# Tuning a minibinder against an RRM domain-containing protein

The target is an RRM domain-containing protein from Tritrichomonadida.

Target sequence: MSFHNDEDWGFYIETPPSLKNSATYNSPCEILNNSPLNLPTYNAPEKLTNPIIVRPDGEAPTDPTEIESRAVNVLNLPKIYDQSNIQEIVNPQSIINTFDYEEDQLHIEFFDIRHAIAFRQFYNNLKFNGQTIEVKFSVPRPVTGSQHPINNGTIVLFHLPPSITNPTLSQYFSQYGEIRQIRGTPQKPTQRFIEYWDTRGSEAAVHAMNGVLMSGSKISIEFSVPGGMRRKAFK

Starting binder sequence: MERSSRESIRLALRVIRAIQRGDEEEALRLLREMNEDDAEFLASYLKHKLYFLGRDREEYRRFKRMLEEVERYIERLRR

In silico complex, binder last:
Amino acid sequence: MSFHNDEDWGFYIETPPSLKNSATYNSPCEILNNSPLNLPTYNAPEKLTNPIIVRPDGEAPTDPTEIESRAVNVLNLPKIYDQSNIQEIVNPQSIINTFDYEEDQLHIEFFDIRHAIAFRQFYNNLKFNGQTIEVKFSVPRPVTGSQHPINNGTIVLFHLPPSITNPTLSQYFSQYGEIRQIRGTPQKPTQRFIEYWDTRGSEAAVHAMNGVLMSGSKISIEFSVPGGMRRKAFK
Amino acid sequence: MERSSRESIRLALRVIRAIQRGDEEEALRLLREMNEDDAEFLASYLKHKLYFLGRDREEYRRFKRMLEEVERYIERLRR
Repeated sequence: MSFHNDEDWGFYIETPPSLKNSATYNSPCEILNNSPLNLPTYNAPEKLTNPIIVRPDGEAPTDPTEIESRAVNVLNLPKIYDQSNIQEIVNPQSIINTFDYEEDQLHIEFFDIRHAIAFRQFYNNLKFNGQTIEVKFSVPRPVTGSQHPINNGTIVLFHLPPSITNPTLSQYFSQYGEIRQIRGTPQKPTQRFIEYWDTRGSEAAVHAMNGVLMSGSKISIEFSVPGGMRRKAFK
Repeated sequence: MERSSRESIRLALRVIRAIQRGDEEEALRLLREMNEDDAEFLASYLKHKLYFLGRDREEYRRFKRMLEEVERYIERLRR
């Protein structure tokens, strides 16, 4: 029999009745109602509408150790002591989380990995004032002394209903941000990884969904690193 | 003698600010002071900004026109 396994699978995420008006959202949420999911969303800054094409004619990294990241290092951009001037040039749409100088390189961390990829595409190898601007992917910096996992835009979900599908997860989790992909293995049907393009989406998803009941199961959500990378690789 | 990096950044900022306030005449005037490298940097800046702008905005149309002018200018410098 060829059933659509998730066609009638109504995922009702139970959240507390007063959650949508809460000024503080620190607790795992259980709402005892049968309404469709109505969780608060973590509002990202104005979504940019053309996050097109990581590499329409752009350069892939030639160094095999250079891996796509939401962070870049910029070499040979002239140092500008007036930070308002550098901000005006490198952050035209307020898309940068942080930037600073380290060892004569400008380190930029974007919220959305596509923005870092686009920045490298448009600025890498430009000649400027007799020098060549170099833009290379780098590692986002962890918060010093933090014991919390680094938010790279990927979350791992545990204790999912065994029959849940990726389309159903997408329906619930895309409200927090645009999903790059959902991954899992057949050996762990109650575990999934959701990768967001923008780290604000993964943060919102953890805050909104960790600890909720999904078809009677209390799910848990943690930040994760992609593909088995170690935490120290992000230092 | 080539332009100092500080002078090149200052010129780029002046052009960018003119475009932002809609002063196309001033932006085109300043563009003529740019060498090929400065103009290529400006073109990359404009492409970067347009990448994030919604196409239905007046700002998008303004920056798109300016990018086209910058690209034509670069072509003239290369001839």

Every structure and binding effect described here is a computed prediction, and none has been measured.

## Step 1

Up, down or flat: where does predicted binding go after changing the binder's aspartate 37 to tryptophan?

Result: Down, sharply. Asp37, in helix 3, rests against the target's Lys127. The variant has no reliable placement on the target, so new contacts cannot be read. A bulky ring may suit this lysine's surroundings less than a small acid does.

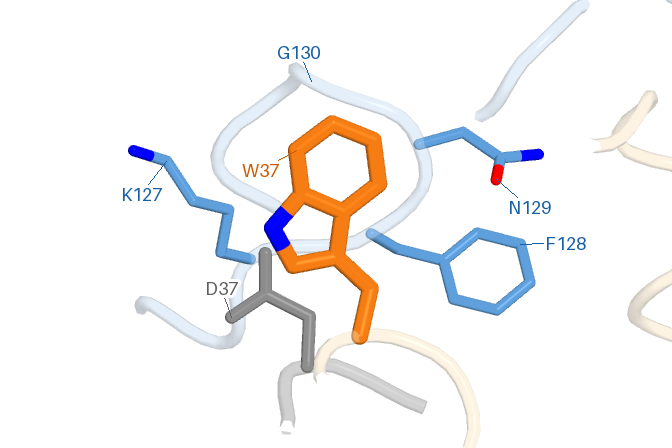
Aspartate 37 to tryptophan near the target's Lys127 and Phe128, with the old side chain gray, the new one orange and target residues blue. Throughout, dashed lines are the polar contacts of just the one model drawn; a bond that most other predictions lack is treated as absent in the text.

## Step 2

True or false: changing glutamine 20 to tyrosine, tyrosine 51 to asparagine and arginine 57 to asparagine strengthens predicted binding?

Result: False; it weakens. Tyr51, in helix 3, lies against the target's Asn50, Pro51, Ile52, Ala118 and Phe122, and hydrogen-bonds to the Pro51 and Ile52 backbone. Asparagine keeps only the Ile52 bond and Phe122 contact. Binder positions 20 and 57 contribute little either way, making position 51 the likeliest cause, though it is not isolated.

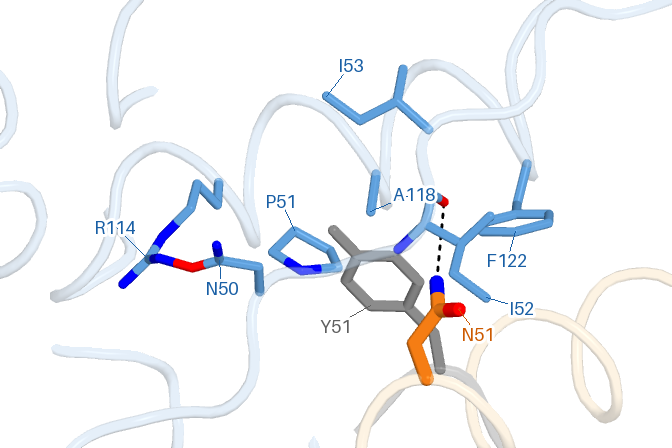
Tyrosine 51 to asparagine, with the target's Pro51, Ile52 and Phe122.

## Step 3

Would changing glutamate 40 to lysine be a step backward?

Result: Yes, predicted binding worsens. Glu40, in helix 3, only grazes the target's Leu126, and lysine makes no lasting contact. The charge reversal may matter, but the contacts do not explain the loss.

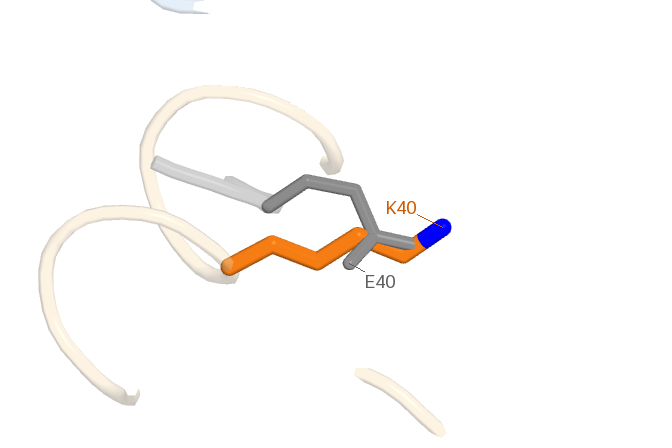
Glutamate 40 to lysine, with no target residue near enough to draw.

## Step 4

Does changing tyrosine 51 to phenylalanine affect binding?

Result: It seems to: predicted binding weakens greatly, and no dependable pose emerges. Only a hydroxyl is removed, which suggests that Tyr51's hydrogen bonds to the target's Pro51 and Ile52 backbone help hold this pose.

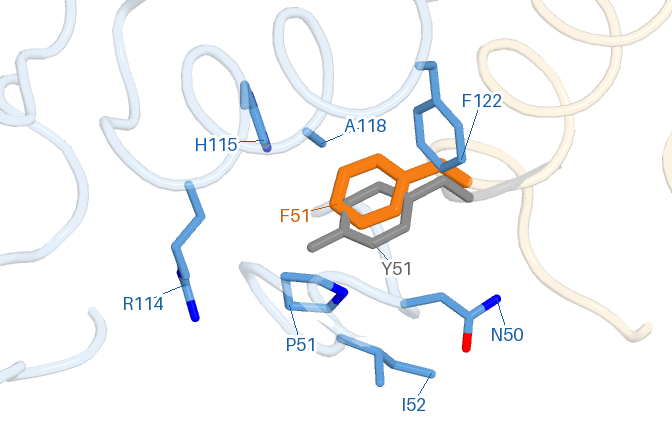
Tyrosine 51 to phenylalanine, laid onto the earlier pose beside the target's Pro51, Ile52 and Phe122.

## Step 5

How does changing tyrosine 51 to isoleucine compare with the running best?

Result: It probably underperforms by a wide margin. Isoleucine touches only the target's Phe122, and the binder's His48 and Lys49 lose their hold on the target's Pro92. A greasy side chain without tyrosine's reach or polar tip appears insufficient.

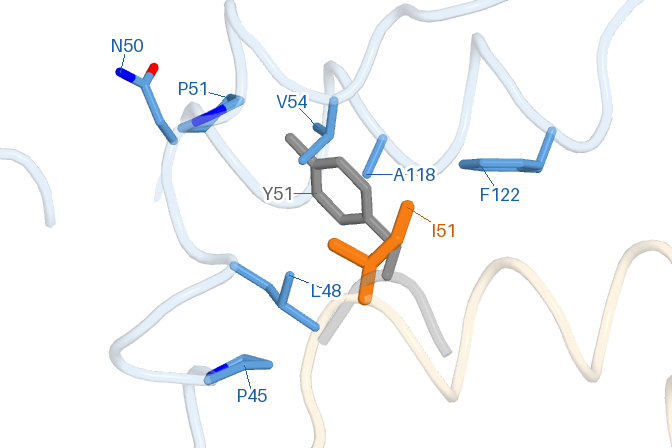
Tyrosine 51 to isoleucine, with the target's Asn50, Pro51, Ala118 and Phe122.

## Step 6

Up, down or flat: what is predicted for arginine 3 to glutamate, aspartate 38 to glutamine, lysine 49 to leucine and arginine 55 to serine?

Result: Far down, with no trustworthy pose. Of these binder residues, only Lys49 in helix 3 is well engaged, touching the target's Pro92 and hydrogen-bonding to its backbone. Leucine's side chain cannot make that bond, a plausible but unisolated cause.

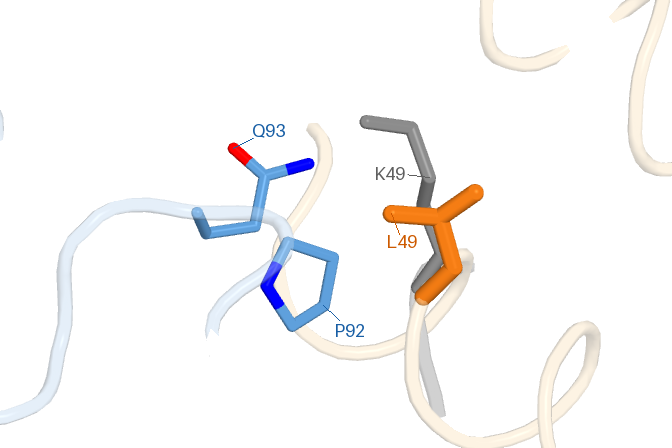
Lysine 49 to leucine, laid onto the earlier pose near the target's Pro92 and Gln93.

## Step 7

True or false: changing glycine 54 to glutamate strengthens predicted binding?

Result: True, it improves. In the loop after helix 3, Gly54 hydrogen-bonds through its backbone to the target's Thr49. Glutamate instead rests against Thr49, while the binder's Asp38 gains a bond to the target's Asn129 backbone. The added surface may help. This substitution is carried forward into the new running best.

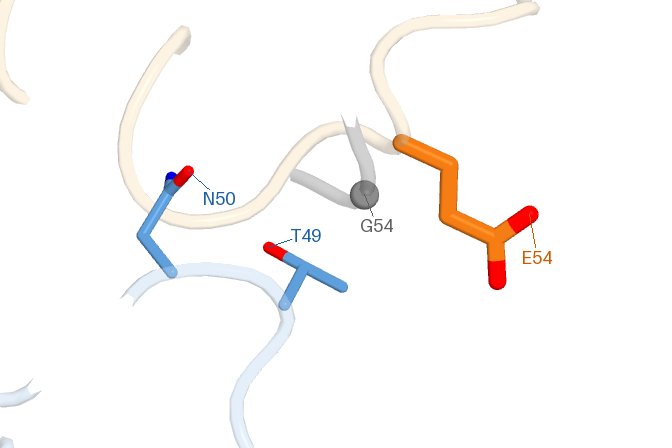
Glycine 54 to glutamate, with the target's Thr49 and Asn50.

## Step 8

Would changing tyrosine 45 to threonine, histidine 48 to phenylalanine and phenylalanine 52 to valine be a step backward?

Result: No, a predicted step forward, and all three helix 3 substitutions are kept. The binder shifts on the target. Phe48 retains histidine's contacts with the target's Phe119, Phe122 and Tyr123 and adds Ile95, Phe110 and Ala118. Histidine's hydrogen bond to Tyr123 goes, but the binder's Thr45 now supplies one and still touches the target's Ile89.

Val52 keeps the target's His115 and adds Pro92 and Ile95. Smaller neighbours may let the nonpolar ring settle into this hydrophobic pocket, though the credit cannot be divided.

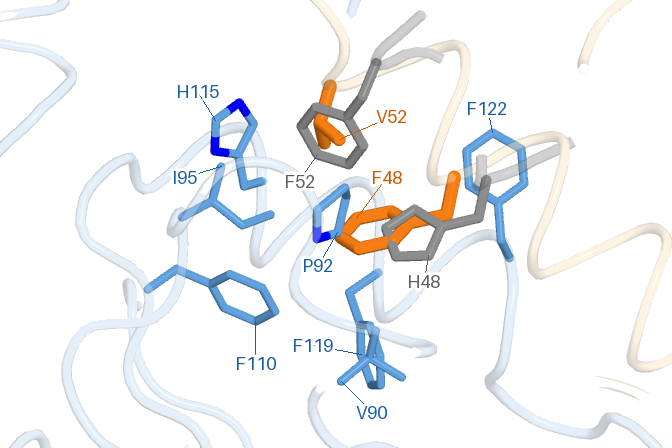
Histidine 48 to phenylalanine and phenylalanine 52 to valine, among the target's Pro92, Ile95, Phe110, His115 and Phe119.

## Step 9

Does changing phenylalanine 48 to isoleucine affect binding?

Result: It seems to: predicted binding weakens. Isoleucine still meets the target's Phe119, Phe122 and Tyr123 but no longer reaches Ile95, Phe110 or Ala118. The pocket apparently needs filling as well as hydrophobic character.

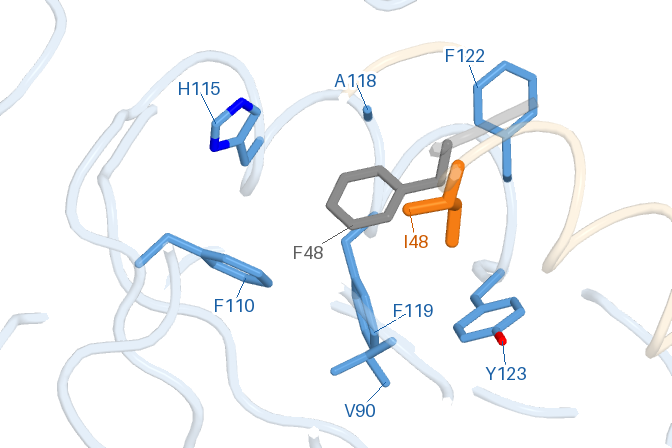
Phenylalanine 48 to isoleucine, with the target's Phe110, Ala118, Phe119, Phe122 and Tyr123.

## Step 10

How does a variant with isoleucine 16 to valine, serine 44 to asparagine, valine 52 to alanine and arginine 55 to leucine compare with the running best?

Result: It probably matches it, and is not kept. The pose shifts. Asn44 trades serine's bond to the target's Phe122 backbone for contact with Leu126. Ala52 gives up the target's Pro92 and Ile95 but gains a bond from its backbone to His115. The binder's Val16 and Leu55 merely brush the target. Gains and losses may cancel.

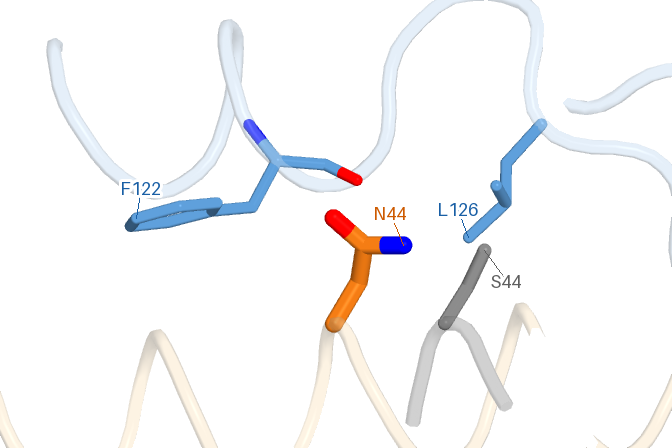
Serine 44 to asparagine, with the target's Phe122 and Leu126.

## Step 11

Up, down or flat: what is predicted for leucine 13 to threonine, serine 44 to tryptophan and valine 52 to methionine?

Result: Steeply down. In helix 1, Thr13 loses leucine's contacts with the target's Asn85 and Ile89. Trp44 touches more of the target but forfeits the Phe122 backbone bond, and Met52 meets only the target's His115. The binder's Phe48 also loses the target's Phe110, so bulkier neighbours may be unseating it, although no single cause is established.

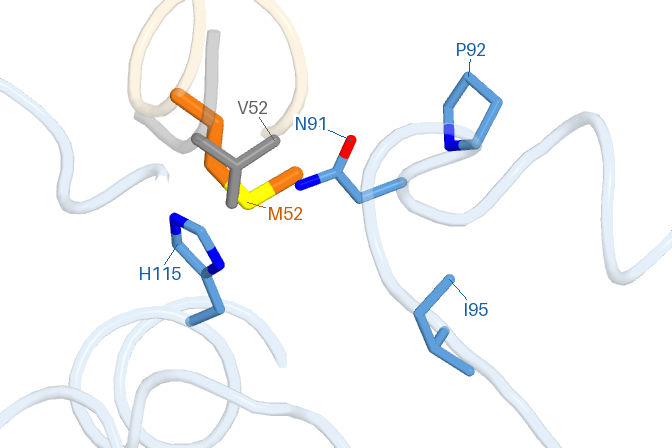
Valine 52 to methionine, near the target's Pro92, Ile95 and His115.

## Step 12

True or false: changing arginine 6 to histidine, phenylalanine 41 to tyrosine, phenylalanine 48 to tyrosine and lysine 49 to glutamate strengthens predicted binding?

Result: False; it gets much weaker, and the pose moves. Tyr41 loses the target's Leu77, Ile89 and Ile133, and Tyr48 loses Phe110; hydroxyls may fit these oily sites poorly. Lys49 bonds to the target's Glu88 and Ile89 backbone, whereas glutamate cannot donate such bonds and disengages. His6 exchanges the target's Ile80 for Tyr81 and Asn85. Any of these could contribute.

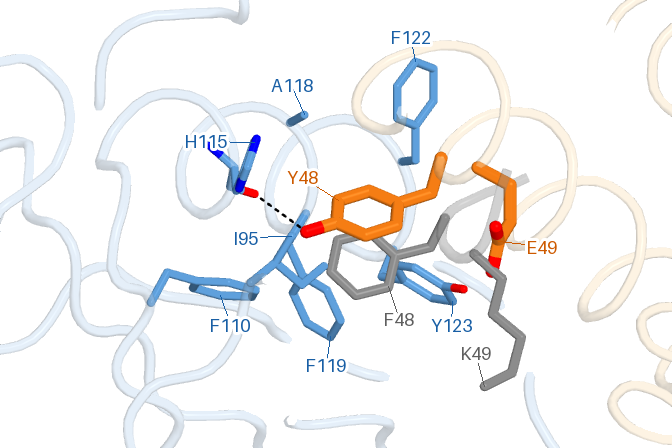
Phenylalanine 48 to tyrosine and lysine 49 to glutamate, with the target's Ile95, Phe110, Phe119 and Tyr123.

## Step 13

Would changing arginine 6 to asparagine, isoleucine 16 to valine, lysine 49 to tyrosine and aspartate 56 to serine be a step backward?

Result: No, a predicted step forward, and all four are carried on. Asn6, in helix 1, keeps arginine's contact with the target's Ile80 and adds hydrogen bonds to the Tyr81 and Asp82 backbone. Tyr49 loses lysine's bond to the target's Glu88 but keeps the one to Ile89, lying against Ile89 and Pro92. The binder's Val16 and Ser56 make little or no contact, so Asn6 and Tyr49 are the likelier, unproven, contributors.

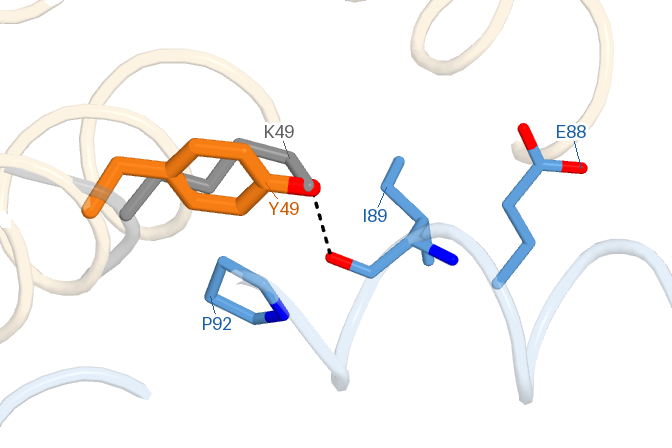
Lysine 49 to tyrosine, with the target's Glu88, Ile89 and Pro92.

## Step 14

Does changing asparagine 6 to tyrosine, leucine 13 to glutamate, valine 16 to isoleucine and tyrosine 51 to valine affect binding?

Result: It seems to: predicted binding weakens. Tyr6 lacks asparagine's backbone bonds, and Glu13 loses the target's Asn85 and Glu88, perhaps through charge repulsion. Ile16 remains marginal. By now the binder's Tyr51 lies against the target's Asn50, Arg114, His115 and Ala118, while valine reaches only Ala118 and Phe122. These losses cannot be weighed separately.

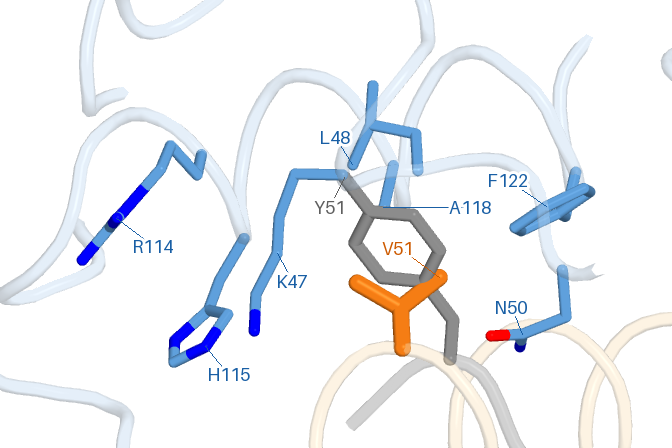
Tyrosine 51 to valine, with the target's Asn50, Arg114, His115, Ala118 and Phe122.

## Step 15

How does changing serine 8 to leucine compare with the running best?

Result: It probably matches it, so serine stays. Both side chains touch the target's Phe128 from helix 1, and the extra bulk finds no new partner.

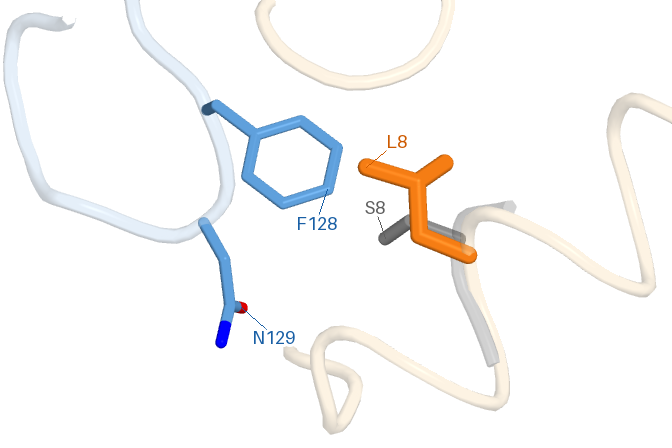
Serine 8 to leucine, with the target's Phe128 and Asn129.

## What this target wants

The best design comes from step 13 and includes the substitutions of steps 7 and 8. It is predicted to bind far better than the starting binder, with a confidently modelled interface.

Final binder sequence: MERSSNESIRLALRVVRAIQRGDEEEALRLLREMNEDDAEFLASTLKFYLYVLERSREEYRRFKRMLEEVERYIERLRR

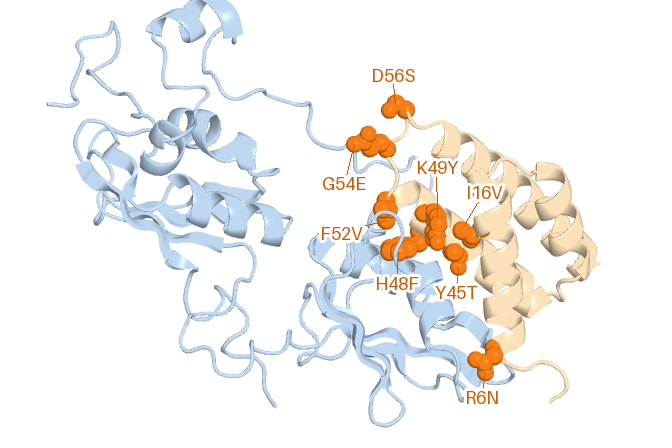
The final complex, with the target pale blue, the binder pale orange and side chains that differ from the start as orange spheres.

The predictions favor phenylalanine at binder position 48, filling the pocket lined by the target's Ile95, Phe110, Ala118, Phe119, Phe122 and Tyr123. They favor tyrosine at binder position 51, where every variant with a replacement fares worse, although its early hydrogen bonds are absent from the final model. Binder position 54 does better with glutamate than glycine, despite no clear final contact.

With less certainty, since these positions change only in groups, the predictions favor modest side chains at binder positions 44, 45 and 52, and hydrogen-bond donors facing target backbone at 6 and 49. Nonpolar binder residues complete the surface: Leu13 against the target's Ile89, and Phe41 against its Tyr123 and Phe128.

The predictions argue against tryptophan at binder position 37, lysine at 40 and isoleucine at 48. More tentatively, they disfavor bulk at 44 and 52, added hydroxyls at 41 and 48, polar residues at 13, and leucine or glutamate at 49.